# Reshaping a minibinder against ribosomal protein uS15

The target is bacterial small ribosomal subunit protein uS15: MLDKKKKQQLIQKFKTHANDTGSPEIQIAILTEEIKELTEHLKGHKKDYSSRRGLIRKVSLRKRLLRYLEKENLESFDTIVKRLKIKITKRKEIEDELEPLPTEREETESDKQTTEE

The starting binder has 93 residues: DIDDYLDELEKLGKKTGSKNVKEAVKDFVNYYKSEDYDYLADAKENLYDAMKLYVKKGGSLSLIYQILENLRELIDVDEEEDGMEFIDFLKNQ

Modelled complex:
Amino acid sequence: MLDKKKKQQLIQKFKTHANDTGSPEIQIAILTEEIKELTEHLKGHKKDYSSRRGLIRKVSLRKRLLRYLEKENLESFDTIVKRLKIKITKRKEIEDELEPLPTEREETESDKQTTEE
Amino acid sequence: DIDDYLDELEKLGKKTGSKNVKEAVKDFVNYYKSEDYDYLADAKENLYDAMKLYVKKGGSLSLIYQILENLRELIDVDEEEDGMEFIDFLKNQ
């Protein structure tokens, strides 16, 4: 958990306007520092599964905010990624490309099993 | 454990043929090589997408429960936004 002073420093450094207290940019900055601290913690405490889940959750949340920012303000997205040195792992949204339902053979037309017909 | 995750992905991939499973496997390999938790987060998202697709196509909820139980070290559906969204998805099916 970041101390209060460090959190304020990040808010001031990454605010997008004078009254900005919770923009995606600020949230991404805070999450990035929290991820850094948890990652370092886990190097010495590999069996702390509660912290591992928390780290994965924070990374996931940061990715969601980054995707939002990329859609809403690409220039700000590029700037924040560069400033925070965030590694972007490409995840493509995969549409419903699944073949017609192949599971349990319910879809087969020659089905003779005990379906609930 | 990452081996448990790969086992669950293989089960789901055999049931669905989903590209999400292929991406999740790649993400796990990349995590194993780099220890970068971004890849685990990506794998988790792909797993949720694959499970949603499986359920949309009439797949068994018992397999979903088994997967989540076996992966409880990576996934805490009750304490994360992605998990709560997935549970809400299940309730609306």
């Amino acid at each position: 958990m970041l101390d209060k002073k460090k959190k304020q420093q990040l808010i001031q450094k990454f605010k997008t306007h004078a009254n900005d207290t919770g923009s995606p940019e600020i949230q991404i900055a805070i999450l990035t520092e929290e991820i850094k601290e948890l990652t370092e913690h886990l190097k010495g405490h590999k069996k702390d599964y509660s912290s591992r889940r928390g780290l994965i959750r924070k990374v996931s949340l940061r990715k969601r905010l980054l995707r939002y920012l990329e859609k809403e303000n690409l220039e700000s997205f590029d700037t924040i990624v560069k400033r925070l040195k965030i590694k972007i792992t490409k995840r493509k949204e995969i549409e419903d490309e699944l073949e017609p339902l192949p599971t349990e053979r319910e879809e087969t037309e020659s089905d003779k099993q005990t379906t609930e017909e | 454990d990452i081996d448990d995750y790969l086992d669950e992905l293989e089960k789901l991939g055999k049931k669905t043929g989903s590209k999400n499973v292929k991406e999740a496997v790649k993400d796990f390999v990349n995590y194993y090589k780099s220890e970068d938790y971004d890849y685990l987060a990506d794998a988790k998202e792909n797993l949720y997408d694959a499970m949603k697709l499986y359920v949309k196509k009439g797949g068994s909820l018992s397999l979903i429960y088994q997967i989540l139980e076996n992966l409880r070290e990576l996934i805490d559906v009750d304490e994360e936004e992605d998990g709560m969204e997935f549970i809400d998805f299940l309730k609306n099916q």

The target site is rich in arginine and lysine, with hydrophobic spots around Ile56 and Ile94. The binder meets it mainly through helix 3. All structures and outcomes described here are computed, not measured.

Each variant is built from and compared with the best design so far, and only advantageous variants carry forward. Replaced residues are always the binder's; their contact partners are the target's.

## 1. Ile75

Loop residue Ile75 only grazes target Arg53. What happens with aspartate in its place?

Result: The replacement is predicted to be damaging, and no reliable binding pose emerges. The faint original contact does not explain this; the loop may need a hydrophobic side chain here.

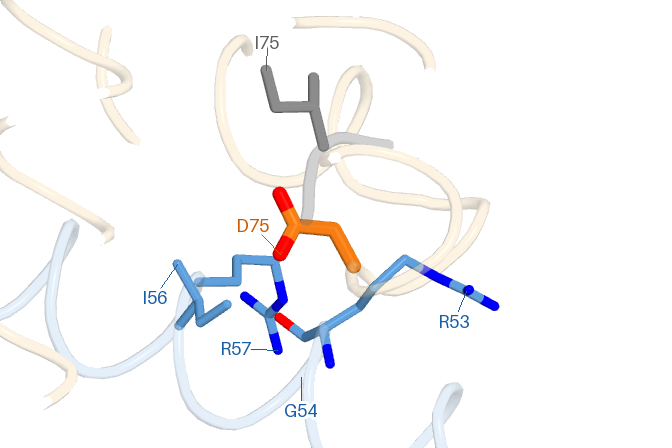
Aspartate (orange) in place of Ile75 (gray), overlaid on the earlier pose near target Arg53, Ile56 and Arg57 (blue). Each close-up shows one of several predicted models, with close polar atoms joined by dashes; the text goes by what most predictions agree on, which may be fewer bonds.

## 2. Arg72

In helix 4, Arg72 brushes target Arg53. Does lysine in its place matter?

Result: It is predicted to be tolerated. Lysine keeps both the charge and the faint contact.

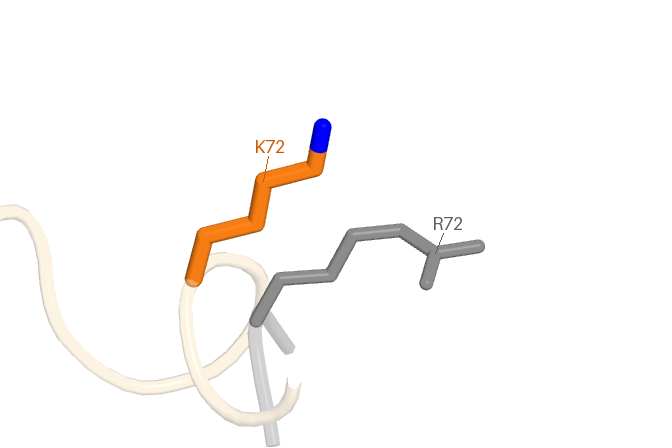
Lysine in place of Arg72, with no target residue close enough to show.

## 3. Lys19

Lys19, in helix 2, rests against target Ile94 and forms a salt bridge with Glu97. How does arginine in its place fare?

Result: The prediction is essentially unchanged. Arginine loses the bridge and merely skims Ile94 and Leu98, suggesting the original contacts are dispensable.

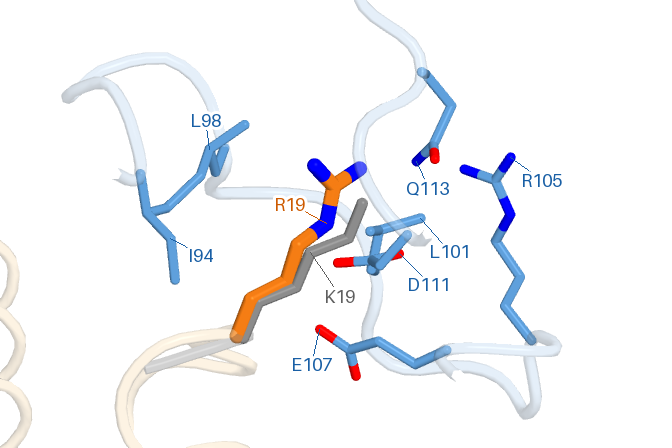
Arginine in place of Lys19, overlaid in the new pose near target Ile94 and Leu98.

## 4. Lys15

Lys15, in helix 1, has no lasting target contact. What does methionine in its place do?

Result: It is predicted to be tolerated. The pose shifts, but methionine finds no steady partner either.

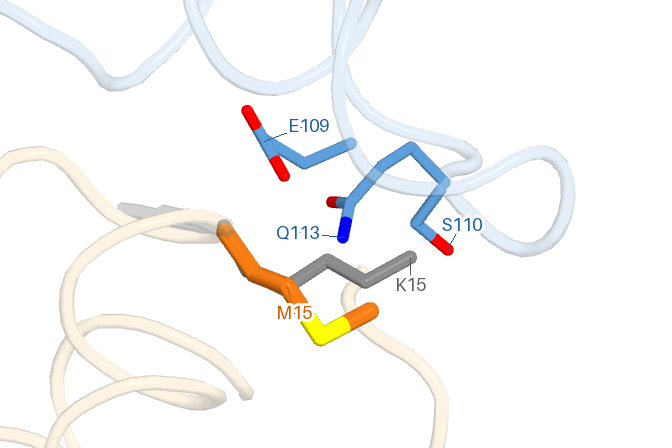
Methionine in place of Lys15, overlaid in the new pose near target Glu109, Ser110 and Gln113.

## 5. Lys57

In helix 3, Lys57 lies against target Leu98 and Leu101. What if valine takes its place?

Result: The predicted effect is neutral. The pose moves and valine only grazes Leu98, so the earlier packing probably contributes little.

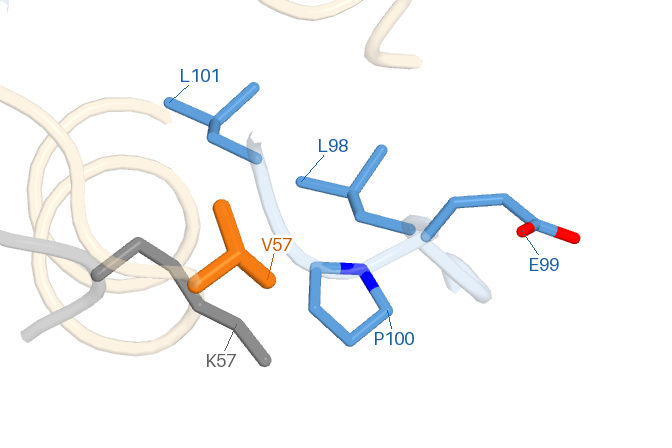
Valine in place of Lys57, near target Leu98 and Leu101.

## 6. Lys19, Asp38 and Arg72

Lys19 contacts target Ile94 and Glu97, Asp38 in helix 3 pairs with Arg62, and Arg72 brushes Arg53. What follows from tyrosine in place of both Lys19 and Asp38, with lysine in place of Arg72?

Result: This variant is predicted to be severely damaging, with no dependable pose. Lys72 is tolerated alone, which casts suspicion on the tyrosines. Losing the acid beside Arg62 is a plausible cause, though not isolated here.

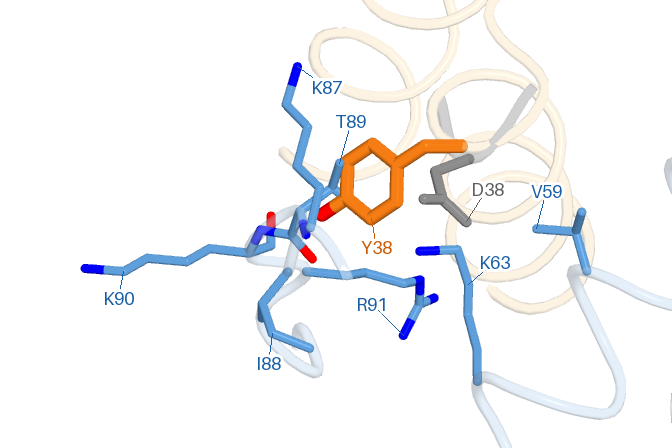
Tyrosine in place of Asp38, overlaid on the earlier pose near target Val59, Lys63 and Lys87.

## 7. Glu45

Glu45, in helix 3, forms salt bridges with target Arg67 and Arg91. How does tryptophan in its place fare?

Result: It is predicted to be damaging, and the binder cannot be placed with confidence. A bulky, neutral ring presumably cannot substitute for an acid between arginines.

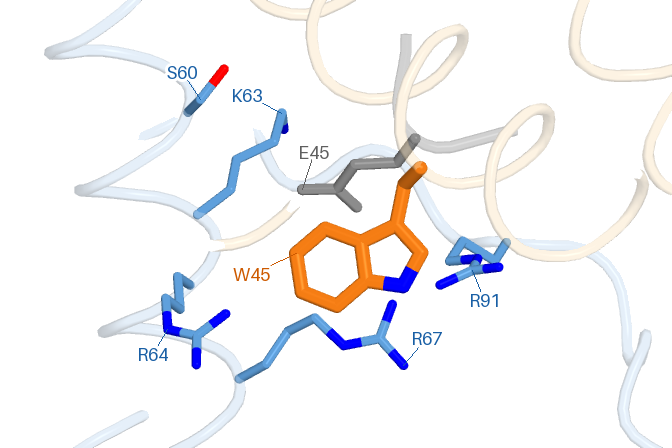
Tryptophan in place of Glu45, near target Lys63, Arg67 and Arg91.

## 8. Lys44

Neighboring Lys44 leans on target Ile56 and hydrogen-bonds to Ser60. What about tryptophan in its place?

Result: Severe damage is predicted, with no convincing pose. A slender, flexible lysine probably fits where a rigid ring cannot.

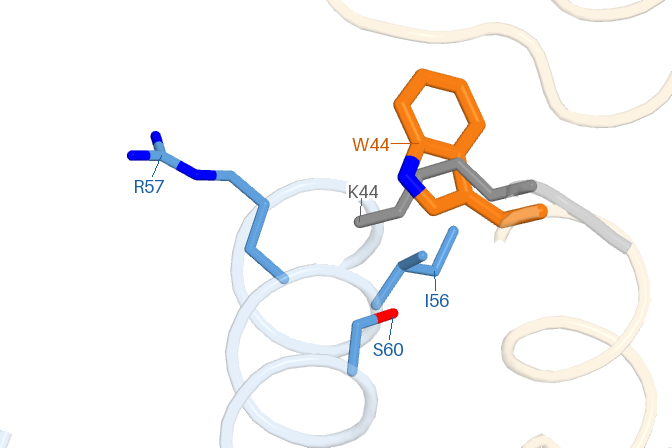
Tryptophan in place of Lys44, near target Ile56, Arg57 and Ser60.

## 9. Asp38

Asp38 forms a salt bridge with target Arg62. What does glutamate in its place do?

Result: The replacement is predicted to be advantageous and is kept. Glu38 pairs with both Arg62 and Lys63 and lies against Val59 and Thr89. Its extra methylene group seems to carry the charge farther into this basic patch.

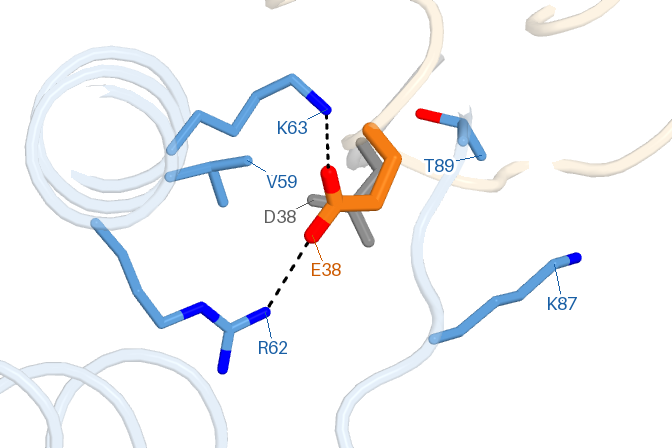
Glutamate in place of Asp38, near target Val59, Arg62, Lys63 and Thr89.

## 10. Ser34, Glu79 and Glu80

Ser34, in helix 2, has no steady target partner. In a loop, Glu79 grazes target Arg57 and Glu80 rests against it. What happens with alanine in place of Ser34, lysine in place of Glu79 and aspartate in place of Glu80?

Result: Together they are predicted to be strongly advantageous, and all carry forward. Ala34 still lacks a partner, Lys79 skims Arg57, and Asp80 skims Arg57 and Ser60.

The pose shifts, however. Binder Ile2 now meets target Tyr49, binder Asp27 pairs with Lys92, and binder Tyr37 hydrogen-bonds to Arg52. Binder Lys19 and Glu23 lose their packing against Ile94, as does Glu38 against Val59. The gain may come from this repositioning, but no single replacement can be credited.

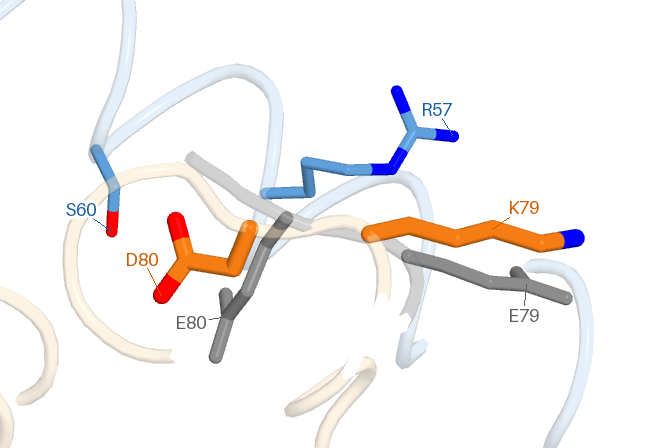
Aspartate in place of Glu80 and lysine in place of Glu79, near target Arg57 and Ser60.

## 11. Lys57

Lys57 now forms a salt bridge with target Asp96. Does arginine in its place matter?

Result: It is predicted to be tolerated. Arginine only brushes Asp96, Glu97 and Leu98, so the bridge appears optional.

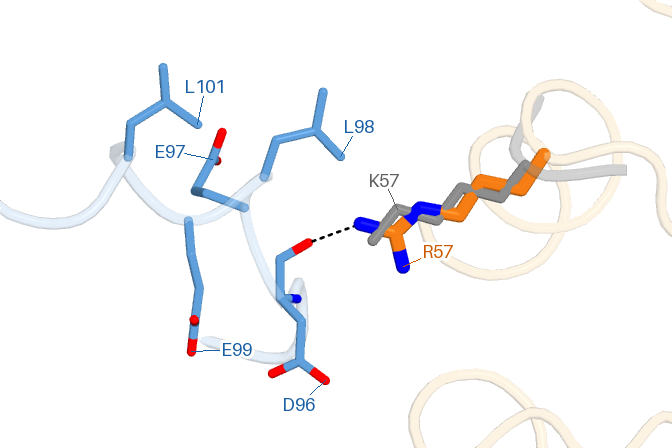
Arginine in place of Lys57, near target Asp96, Glu97 and Leu98.

## 12. Tyr37, Glu38 and Glu81

Tyr37, in helix 3, contacts target Arg52, Leu55 and Ile56. Glu38 pairs with Arg62 and Lys63, and Glu81, in helix 5, with Arg64. What follows from serine in place of Tyr37, aspartate in place of Glu38 and lysine in place of Glu81?

Result: The combination is predicted to be tolerated. Ser37 retains Leu55, Asp38 pairs with Arg62 and touches Lys87, and Lys81 lies along Leu61 and Arg64. Binder Tyr32 gains a backbone hydrogen bond with Arg52. These new contacts may offset the return to the shorter acid.

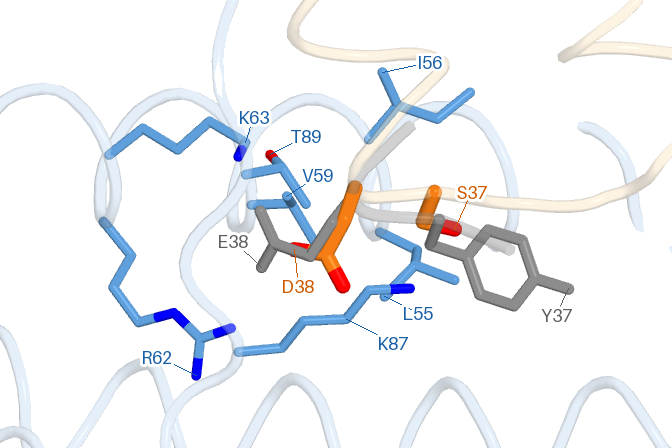
Aspartate in place of Glu38 and serine in place of Tyr37, near target Leu55, Arg62 and Lys87.

## 13. Asp27, Asp42 and Asp80

Asp27, in helix 2, pairs with target Lys92. Asp42, in helix 3, pairs with Lys63, hydrogen-bonds to Thr89 and touches Arg91. Asp80 skims Arg57 and Ser60. What about tyrosine in place of Asp27, glutamate in place of Asp42 and tryptophan in place of Asp80?

Result: The variant is predicted to be severely damaging. In a shifted pose, Trp80 hydrogen-bonds to the Arg57 backbone and covers Arg57, Ser60, Leu61 and Arg64. But Tyr27 has no steady partner, and Glu42 merely rests against Lys63 and Arg91. Binder Ala41, Glu45 and Asn46 also lose contacts at those target residues. The losses probably outweigh the added packing, though the blame cannot be apportioned.

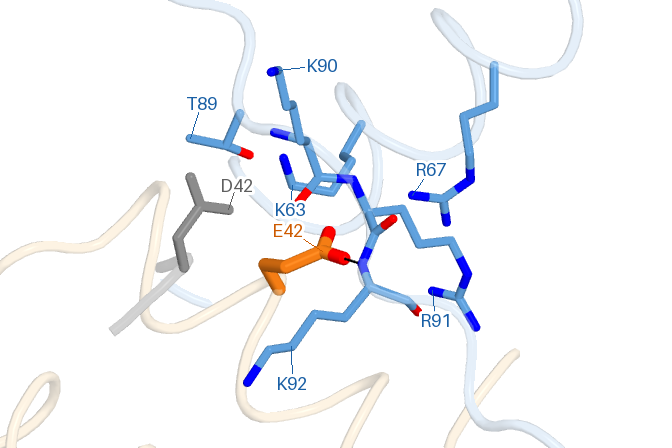
Glutamate in place of Asp42, near target Lys63, Thr89 and Arg91.

## 14. Tyr39, Lys57 and Lys79

Tyr39, in helix 3, lies against target Lys87 and Thr89, while Lys57 pairs with Asp96 and Lys79 grazes Arg57. How does a variant fare with lysine in place of Tyr39, asparagine in place of Lys57 and glycine in place of Lys79?

Result: No real change is predicted. The new residues touch the target only faintly, and binder Asp76 loses Arg53. New hydrogen bonds from binder Ser18 and Asn20 to target Glu97 may compensate.

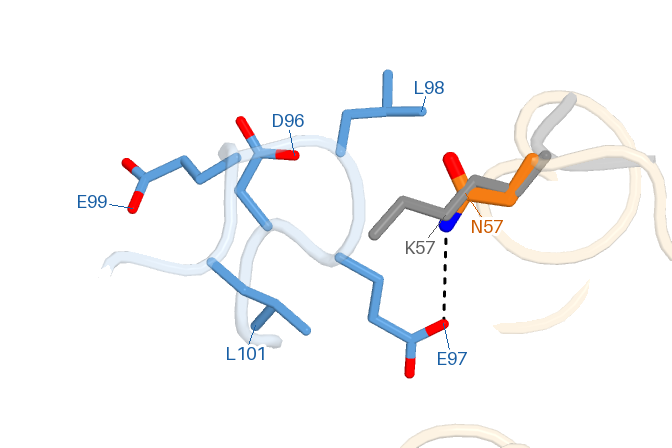
Asparagine in place of Lys57, near target Asp96, Glu97 and Leu98.

## 15. Ala50

Ala50, in helix 3, just reaches target Ile94. What if serine takes its place?

Result: Serine is predicted to be tolerated, probably because it is similarly small. The light contact persists, and binder Asn46 gains packing against Arg91.

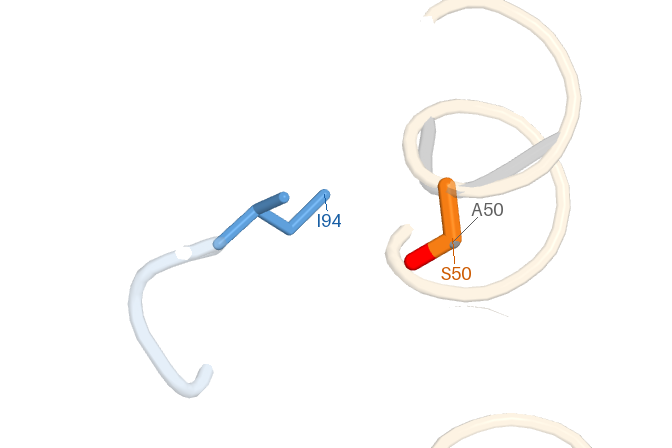
Serine in place of Ala50, overlaid in the new pose near target Ile94.

## 16. Tyr39, Glu73 and Glu81

Tyr39 touches target Lys87 and Thr89, Glu73 in helix 4 brushes Arg53, and Glu81 pairs with Arg64. What happens with arginine in place of Tyr39, lysine in place of Glu73 and proline in place of Glu81?

Result: The set is predicted to be tolerated. Arg39 keeps Thr89 but sits near the like-charged Lys87, Lys73 still brushes Arg53, and Pro81 touches Arg64 without a bridge. Binder Asp82 and Glu85 may be enough to balance that arginine.

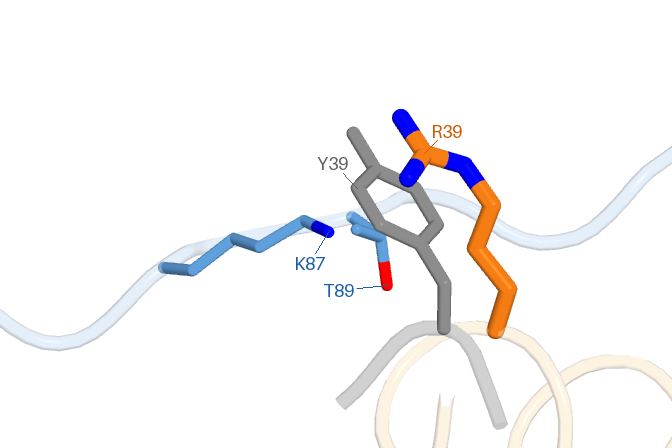
Arginine in place of Tyr39, near target Lys87 and Thr89.

## 17. Leu74

Leu74, in helix 4, lightly touches target Arg53 and Ile56. What does valine in its place do?

Result: The prediction holds level. Valine keeps the same light contacts, so a smaller hydrophobic residue apparently suffices.

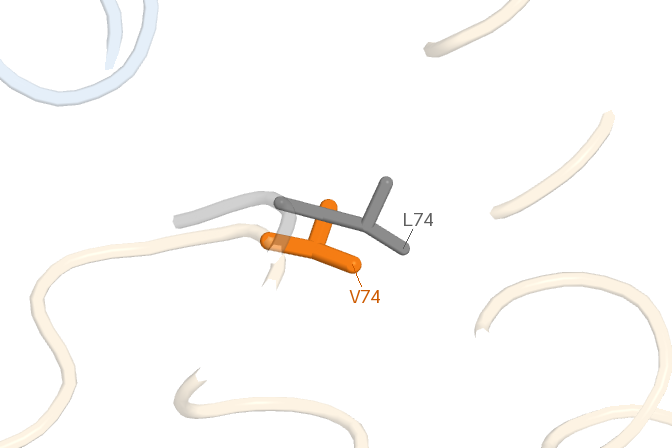
Valine in place of Leu74, with no target residue near enough to draw.

## 18. Glu73

Glu73 brushes target Arg53. How does tryptophan in its place fare?

Result: It is predicted to be tolerated. A backbone hydrogen bond with Arg53 appears without evident benefit. This peripheral position probably has room for bulk.

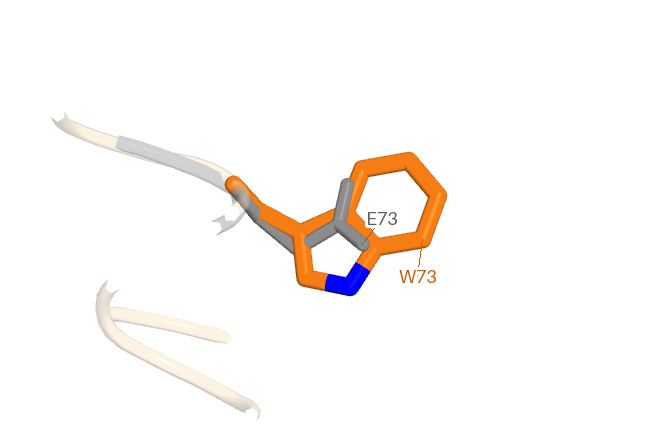
Tryptophan in place of Glu73, overlaid in the new pose with no target residue close enough to show.

## 19. Glu38

Glu38 pairs with target Arg62 and Lys63. What about tryptophan in its place?

Result: The replacement is predicted to be damaging. Trp38 lies against Lys63 and Ile88, with a backbone hydrogen bond to Lys63 and a hydrogen bond to Thr89. The salt bridges here vanish, as does binder Asp27's with Lys92, suggesting that packing cannot replace charge pairing at this position.

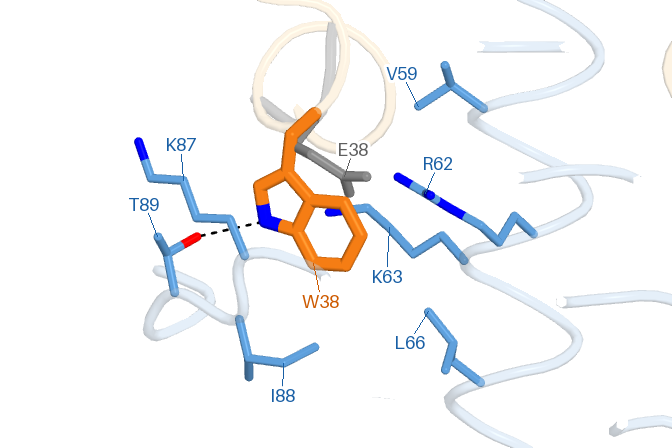
Tryptophan in place of Glu38, overlaid in the new pose near target Arg62, Lys63, Ile88 and Thr89.

## What this target wants

The best design overall is variant 10, carrying Ala34, Glu38, Lys79 and Asp80, and it is predicted to be far better than the start: DIDDYLDELEKLGKKTGSKNVKEAVKDFVNYYKAEDYEYLADAKENLYDAMKLYVKKGGSLSLIYQILENLRELIDVDKDEDGMEFIDFLKNQ

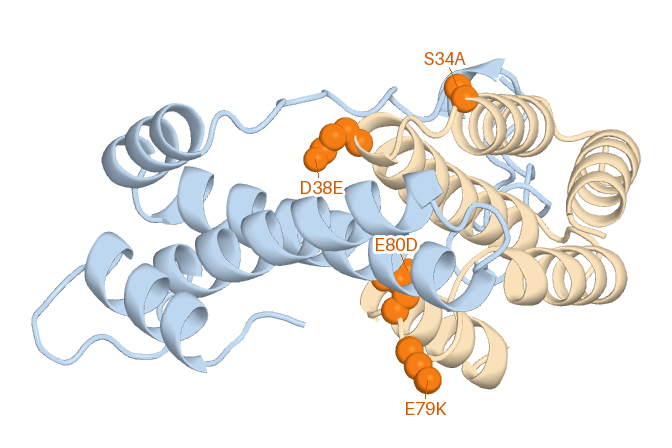
The final complex, with the target pale blue, the binder pale orange and the replaced side chains as orange spheres.

The predictions favor an acidic face on binder helix 3: Glu38 against target Arg62 and Lys63, Asp42 against Lys63 and Thr89, and Glu45 against Arg67 and Arg91. Glutamate outperforms aspartate at position 38 when changed alone, while the case for aspartate at 42 rests on a combined variant. Near target Ile56, they favor the binder's slender Lys44 and hydrophobic Ile75. Helix 5 acids pair with target Arg64, although Glu81 appears dispensable.

The predictions also favor keeping Ala34, Lys79 and Asp80 as a set, and allow variety at binder positions 39, 57 and 73. They argue against tryptophan at 38, 44 or 45, against aspartate at 75, and against trading central salt bridges for extra packing.